Client: How does a binder hold a site that combines a strand's backbone hydrogen-bonding groups, oily helical side chains and scattered charges? My target is an archaeal ArsR family transcriptional regulator, and my design is a 72-residue minibinder.

Target: MPEDDRSIEEILDTIGDQHARRVLAAVSREPKSAKELSEECDLSLPTVYRRIEMLEEYNLISDRTLVAEDGNHYKVFESNFESTVISLEDDQYQVRIYRTENLPDRFSQLWDELGAE

Starting binder: MSKKEEKKLEKRLKRYQKILIKDAKKEWKKKGGKKIIRIYNIQLPDIGLFAMFTIPIDENGNVLKATSKVLN

Predicted starting complex, target first:
Amino acid sequence: MPEDDRSIEEILDTIGDQHARRVLAAVSREPKSAKELSEECDLSLPTVYRRIEMLEEYNLISDRTLVAEDGNHYKVFESNFESTVISLEDDQYQVRIYRTENLPDRFSQLWDELGAE
Amino acid sequence: MSKKEEKKLEKRLKRYQKILIKDAKKEWKKKGGKKIIRIYNIQLPDIGLFAMFTIPIDENGNVLKATSKVLN
């Protein structure tokens, strides 16, 4: 289902945020905890959590709870974001946000071509 | 980043740009040949960065100055 105009603008603002992009890029390599993101991105934990909250609001990142060997539970975060495509046609502005979970087959083929060697 | 890694990234971005130009031309045709600017923000997870590709197409179907930029 396409995003409404309000959500699209907020998602573009989120992707336009440097810290959010760094967090998103880091979890795109593999799932990571907030602590791992803090260390890898060189950001404070409050900053990391703020960006996770921004990303989760628009379903660009999701979480899973894991159990450590000591039995303690902890969260890891995973990317659900593939790309944004913006079209400016005459004076109309359209944005599409492609998420991993709901990627249409036509665009899945395009992204596969980008990853192929 | 070494000079060798920079050349590899540059070659990768050029390959991406060629593929995205083809996609942008398909969209230009679907929209009835009106001028269009397509901007693609694509993750490069292996290096933890985003790449932004800007592909403007005029009313005649000519791709103007297509550019790519790595975002941090």
């Amino acid at each position: 289902m396409p995003e409404d105009d309000r959500s699209i603008e907020e998602i573009l603002d989120t992707i336009g945020d440097q810290h959010a992009r760094r967090v998103l890029a880091a979890v795109s390599r593999e799932p990571k905890s907030a602590k791992e993101l803090s260390e890898e991105c060189d950001l404070s934990l409050p900053t990391v959590y703020r960006r996770i909250e921004m990303l989760e609001e628009y379903n660009l990142i999701s979480d899973r709870t894991l159990v450590a060997e000591d039995g303690n539970h902890y969260k890891v975060f995973e990317s659900n974001f593939e790309s944004t495509v913006i079209s400016l046609e005459d004076d109309q502005y359209q944005v599409r946000i492609y998420r991993t979970e709901n990627l249409p087959d036509r665009f899945s083929q395009l992204w596969d071509e980008l990853g192929a060697e | 980043m070494s000079k060798k890694e920079e050349k590899k990234l540059e070659k990768r971005l050029k390959r991406y740009q060629k593929i995205l130009i083809k996609d942008a031309k398909k969209e230009w045709k679907k929209k009835g040949g009106k001028k269009i600017i397509r901007i693609y923000n694509i993750q490069l997870p292996d290096i933890g960065l985003f790449a932004m590709f800007t592909i403007p197409i005029d009313e005649n179907g000519n791709v103007l100055k297509a550019t790519s930029k790595v975002l941090n």

Consultant: It has to pair polar groups while covering nonpolar ones. Here the binder's first strand runs along target residues T84 to L88, and its first helix lies against target L110 and L114. All structures, gains, losses and neutral effects discussed here are computed rather than measured.

Client: Binder loop residue K35 only grazes target L88, E89 and D90. Could you advise me whether K35→R weakens or strengthens the predicted grip?

Consultant: It strengthens it in the model, so R35 is kept. Arginine merely brushes target L88 and E89, and the contacts don't explain the gain.

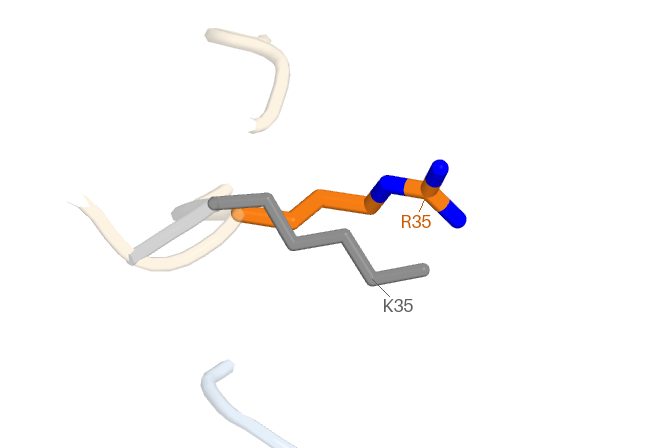
K35→R, with the old side chain gray and the new one orange; target residues, blue in close-ups, are too distant to appear here. Only one of the repeated predictions is pictured each time, with dashes for its possible hydrogen bonds; the description keeps to bonds found in a majority of the models.

Client: Y16, in the binder's first helix, rests on target L114. Would Y16→V be expected to outcompete the best design so far?

Consultant: No, it would plausibly lose by a wide margin. No reliable bound arrangement emerges. Valine may be too short to replace the ring, and it is poorly suited to helices.

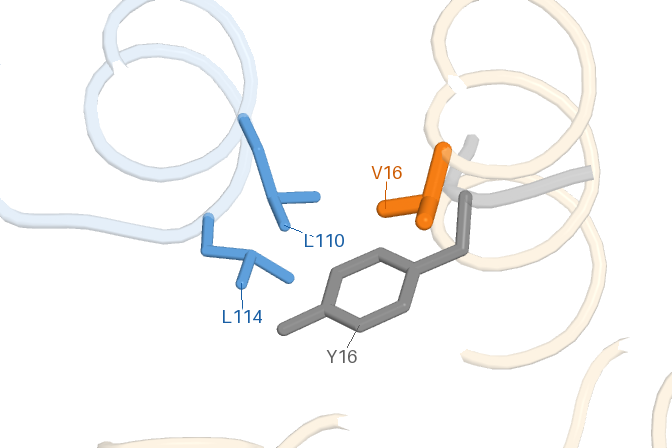
Y16→V, with target L110 and L114.

Client: In the same helix, I19 lies against target E113 and L114. Does I19→F weaken or strengthen modelled binding?

Consultant: It weakens modelled binding, so I19 stays. Phenylalanine meets target F107 and L110 instead, and binder E27 loses a salt bridge to target R106. The larger ring may shift how the helices meet.

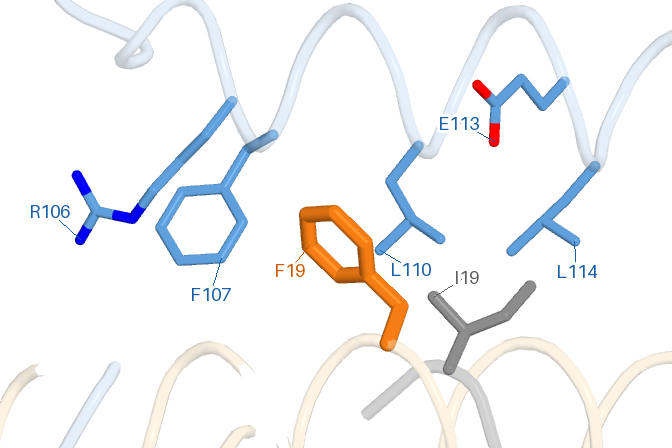
I19→F, with target R106, F107, L110, E113 and L114.

Client: Binder helix residue R15 hydrogen-bonds to the backbone of target L114. Is R15→M an upgrade?

Consultant: No, a large predicted downgrade. The mutant cannot be placed on the target with confidence. Methionine lacks both a positive charge and a side-chain hydrogen-bond donor, either of which may matter here.

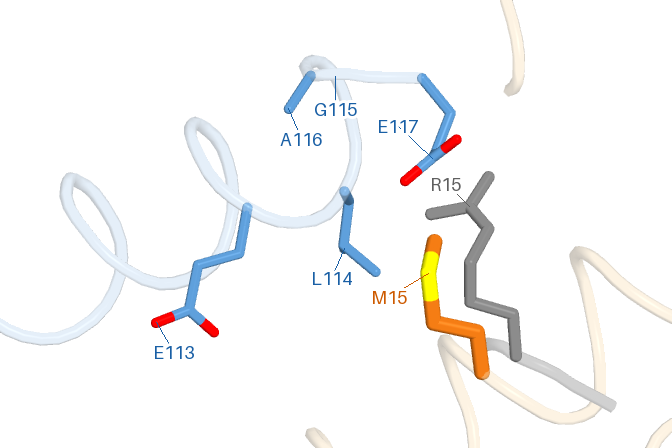
R15→M, with target residues E113 to E117.

Client: On the binder's first strand, Y40 touches target V85, and N41 pairs with the backbone of target T84. What does Y40→R + N41→I do to the computed strength of the complex?

Consultant: It raises the computed strength, and both edits carry forward. R40 keeps V85, reaches target F107 and forms a salt bridge with target D105. I41 retains the backbone bond and leans on target I15 and T84. Binder L9 and R12 also engage target W111. This mutant alone cannot divide the credit between its edits.

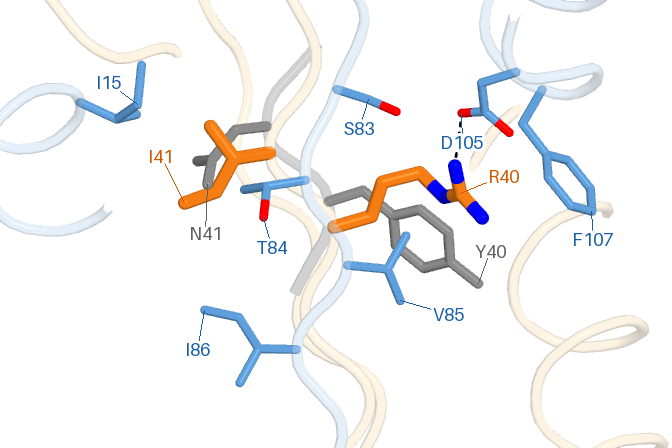
Y40→R + N41→I, with target residues including I15, T84, V85, D105 and F107.

Client: Binder strand residue I36 sits against target E89. Is I36→K predicted to strengthen or weaken binding?

Consultant: Predicted to weaken it greatly. Lysine makes a salt bridge with E89, but binder L9 and R12 leave target W111. A charge pair competing with water may not repay the loss of isoleucine, which favors strands.

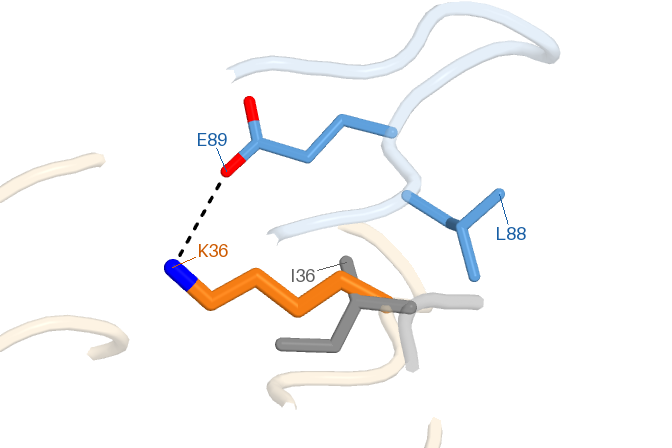
I36→K, with target L88 and E89.

Client: Binder R15 now touches target L114 and forms a salt bridge with target E117. Could you tell me whether R15→K loosens or tightens the predicted grip?

Consultant: Neither, the predicted grip is essentially unchanged, and R15 stays. Lysine preserves both contacts. Set beside methionine, that suggests a long, positive side chain is what counts.

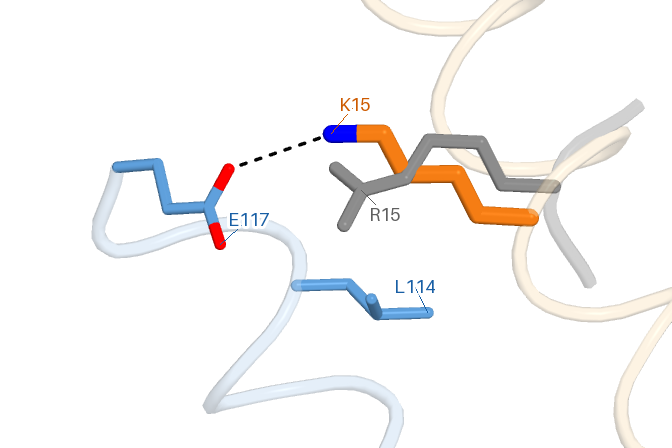
R15→K, with target L114 and E117.

Client: L49, on the binder's second strand, hardly reaches target A25. Would L49→A be expected to outcompete the best design so far?

Consultant: No, it would plausibly lose heavily. Alanine is also marginal at A25, while binder L9 and R12 lose target W111. The local contacts don't account for so large an effect.

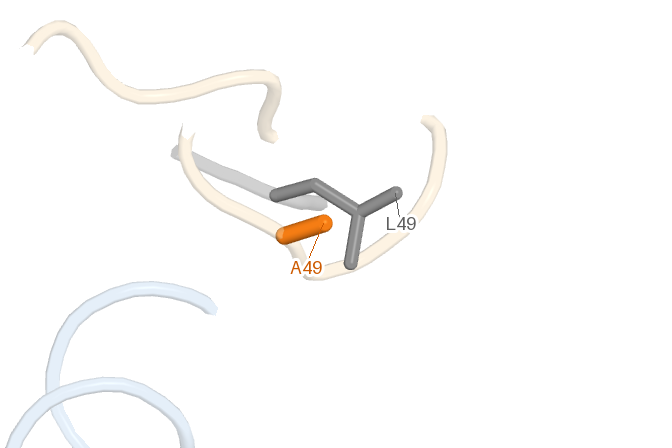
L49→A, with no target residue near enough to be drawn.

Client: I39, in the binder's first strand, shares a backbone hydrogen bond with target I86. Does I39→L weaken or strengthen modelled binding?

Consultant: It weakens it sharply in the model. Leucine keeps the bond and adds contact with I86, yet binder L9 and R12 come away from target W111. Isoleucine branches nearer the backbone and may support the strand better.

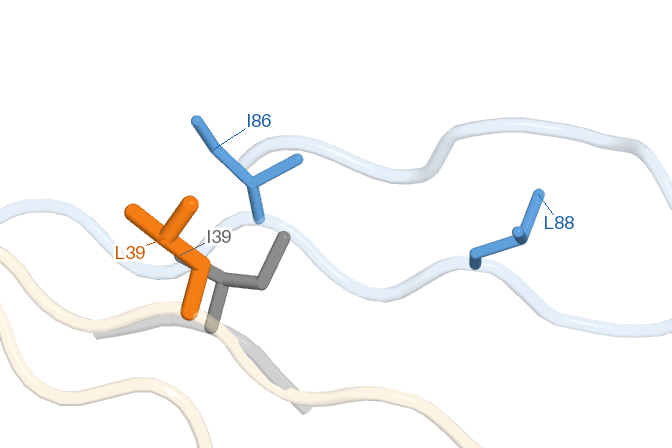
I39→L, with target I86 and L88.

Client: Along that strand, I37 both nestles against target L88 and pairs with its backbone. Is I37→W an upgrade?

Consultant: No, a predicted downgrade. The backbone bond survives, but the packing against L88 goes. Tryptophan is probably too bulky to sit as isoleucine does.

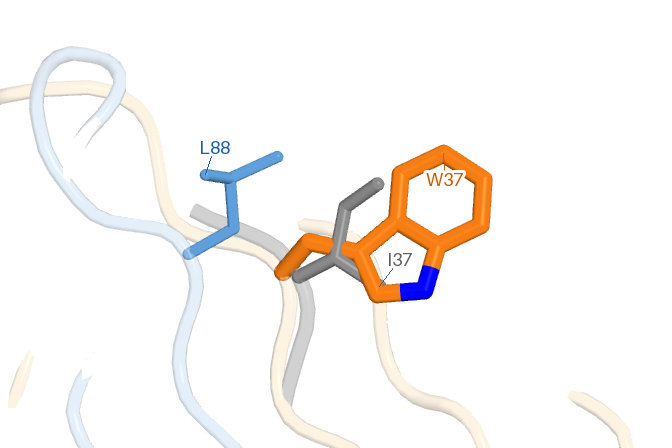
I37→W, with target L88.

Client: What does I37→K, at that same contact with target L88, do to the computed strength of the complex?

Consultant: The computed strength falls steeply, so I37 stays. Lysine keeps both the bond and the packing, though binder L9 and R12 lose target W111. With the tryptophan result, this suggests a preference for a compact, branched, nonpolar side chain.

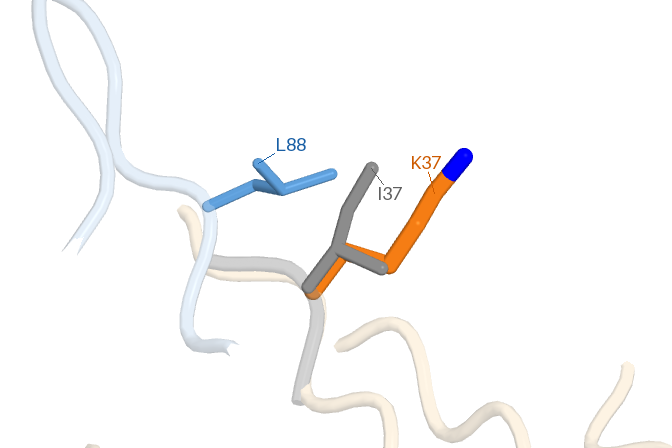
I37→K, with target L88.

Client: Binder Y16 now lies among target F107, L110, W111 and L114, hydrogen-bonding to the F107 backbone. Is Y16→Q predicted to strengthen or weaken binding?

Consultant: Predicted to weaken it greatly. Glutamine retains only L114, and binder L9 and R12 release W111. Since valine also fares badly, this oily patch seems to need tyrosine's broad ring, perhaps with its hydroxyl.

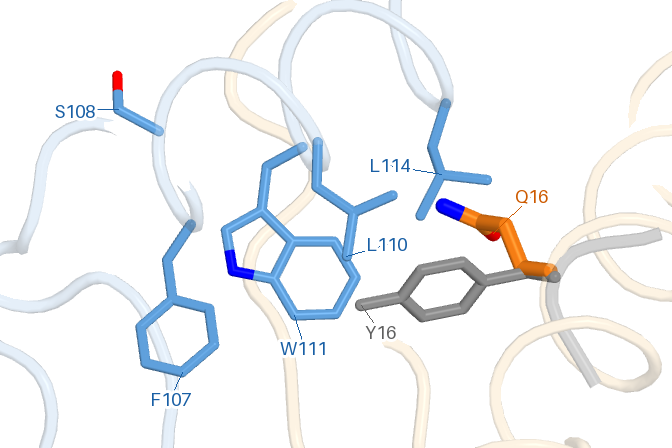
Y16→Q, with target F107, S108, L110, W111 and L114.

Client: Binder strand residue Q43 hydrogen-bonds to target S79 and the backbones of L24 and E82, and touches target S28 and F81. Could you advise me whether Q43→L weakens or strengthens the predicted grip?

Consultant: It strengthens the predicted grip, and L43 is kept. Leucine gives up the S79 and L24 bonds, retains the other contacts and adds target A25. A nonpolar side chain likely suits this partly oily surface and costs less to remove from water. Binder L9 and R12 lose target W111 here too, so that contact alone doesn't decide outcomes.

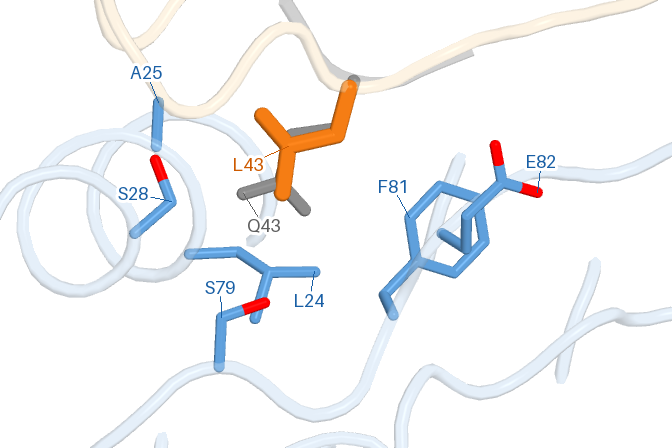
Q43→L, with target L24, A25, S28, S79, F81 and E82.

Client: With L43 in place, binder I36 touches target S87 and E89. Would I36→K now be expected to outcompete the best design so far?

Consultant: No, plausibly it would lose. The E89 salt bridge forms, but S87 loses both its packing with this position and its hydrogen bond from binder R38. Isoleucine's shape appears more useful than the charge in both settings.

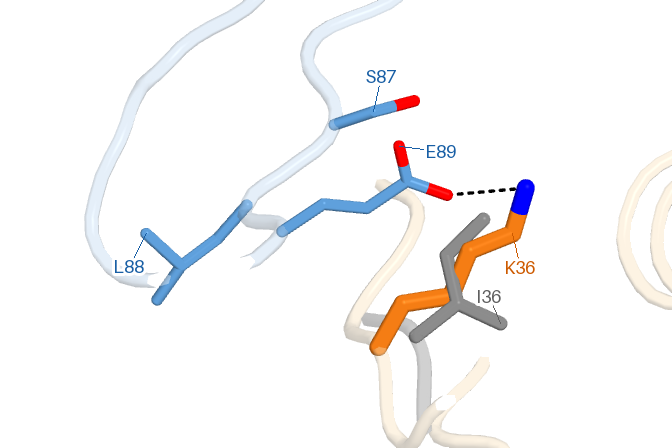
I36→K, with target S87, L88 and E89.

Client: Binder strand residue R38 supplies that hydrogen bond to target S87. Does R38→I weaken or strengthen modelled binding?

Consultant: Neither; modelled binding is steady, and R38 stays. Isoleucine only skims target V85, I86 and S87, while binder L9 and R12 regain target W111. The hydrogen bond may be dispensable, or the changes may cancel.

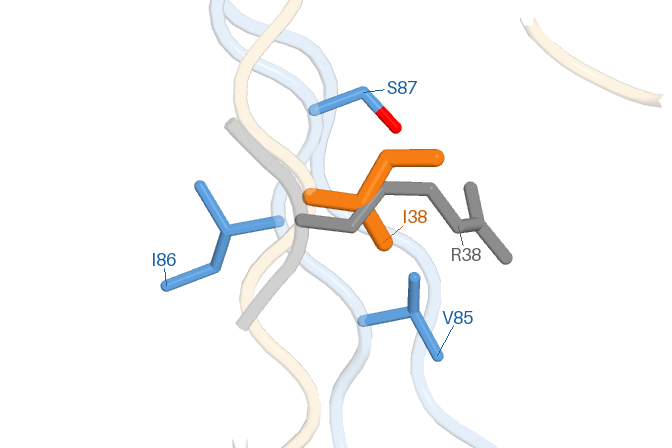
R38→I, with target V85, I86 and S87.

Client: Binder I41 pairs with the backbone of target T84. Is the reversion I41→N an upgrade?

Consultant: No, more of a predicted sidegrade, so I41 remains. Asparagine makes the same backbone bond. That hints that the earlier double edit owes little to this side chain.

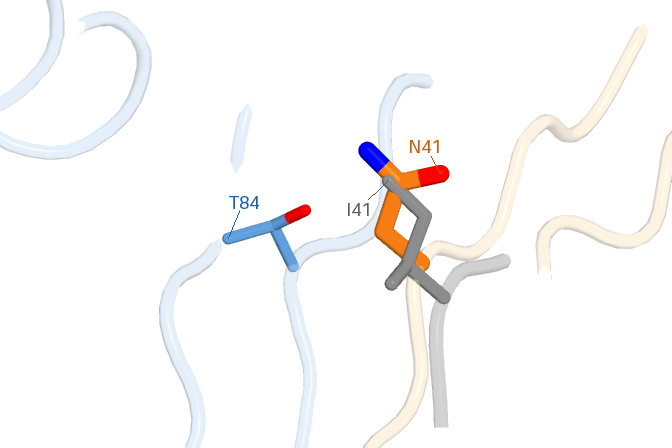
I41→N, with target T84.

Client: Binder L49 now has no consistent contact with the target. What does L49→A do to the computed strength of this complex?

Consultant: It increases the computed strength, and A49 carries forward. Alanine scarcely meets target A25, but binder L9 and R12 recover target W111, so the effect is probably indirect. The only sequence difference from the earlier, damaging L49→A mutant is Q43→L, which shows how one edit can depend on another.

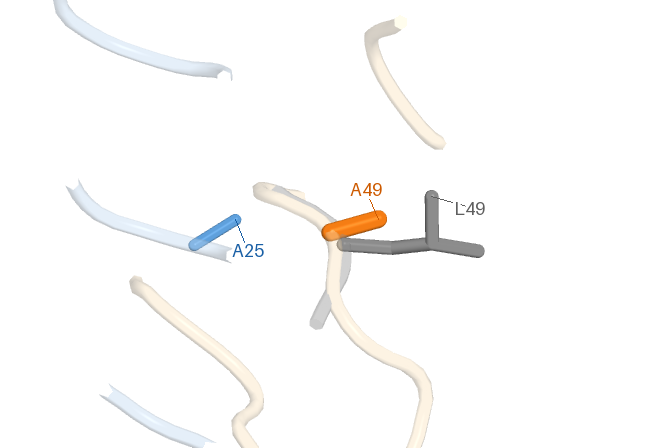
L49→A, with target A25.

Client: Given that faint contact with target A25, is the binder's A49→S mutant predicted to strengthen or weaken binding?

Consultant: Neither; predicted binding stays about the same, and A49 is retained. Serine is just as peripheral to A25. In this setting, small size may matter more than polarity.

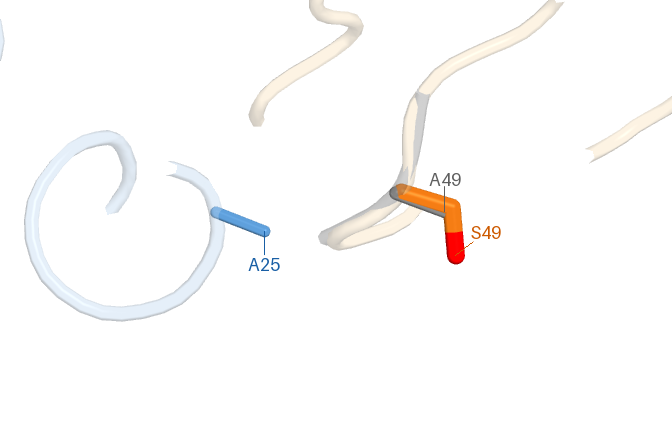
A49→S, with target A25.

Client: Binder R40 lies against target V85 and F107 and pairs its charge with target D105. Could you tell me whether R40→Y weakens or strengthens the predicted grip?

Consultant: It greatly weakens the predicted grip, so R40 stays. Tyrosine holds only V85, and binder L9 and R12 lose target W111. Alongside the neutral reversion at 41, this points to arginine as the useful half of the double edit, probably because it offers both reach and charge.

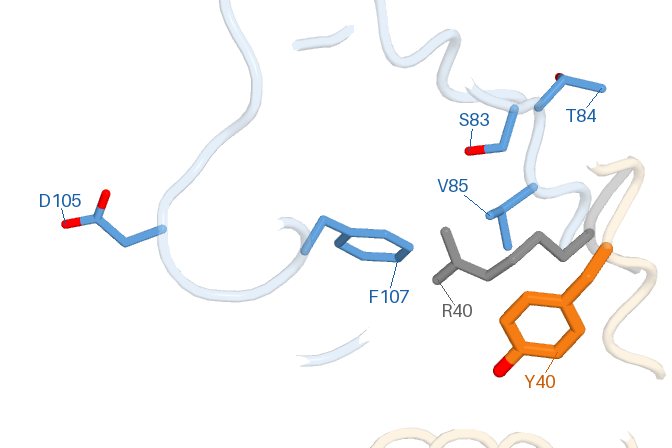
R40→Y, with target S83, T84, V85, D105 and F107.

Client: Which design is best overall?

Consultant: The one carrying K35→R + Y40→R + N41→I + Q43→L + L49→A. It is predicted to be far better than the start, and its interface is modelled with confidence.

Its sequence: MSKKEEKKLEKRLKRYQKILIKDAKKEWKKKGGKRIIRIRIILLPDIGAFAMFTIPIDENGNVLKATSKVLN

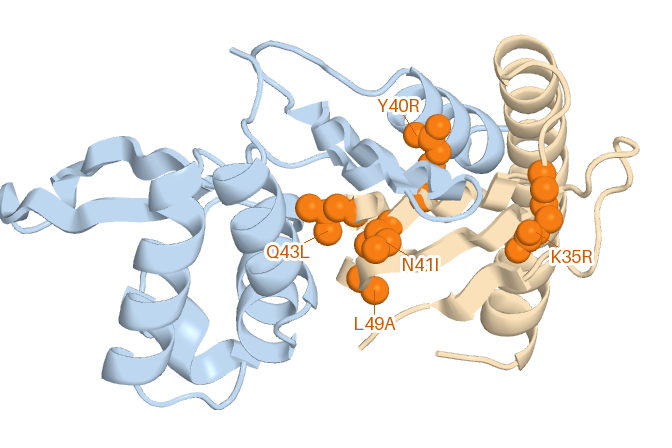
The whole final complex, with the target pale blue, the binder pale orange and side chains that differ from the start as orange spheres.

Client: What does this target want from a binder?

Consultant: The predictions favor a strand whose positions 37, 39, 41 and 43 pair with the backbones of target L88, I86, T84 and E82. On it they favor isoleucines at 36, 37 and 39, arginine at 40 reaching target D105 and F107, and leucine at 43 against target A25 and F81.

On the binder's helix, they favor tyrosine at 16 among target F107, L110, W111 and L114, a positive side chain at 15 near target E117, and isoleucine over phenylalanine at 19. Elsewhere, arginine at 35 helps for unclear reasons, and a small residue at 49 helps once L43 is present. Positions 38 and 41 tolerate the alternatives tried.

The predictions argue against removing the ring at 16, replacing the positive side chains at 15 or 40 with neutral ones, or trading the isoleucines at 36, 37 and 39 for charge, bulk or different branching, even when that adds a contact.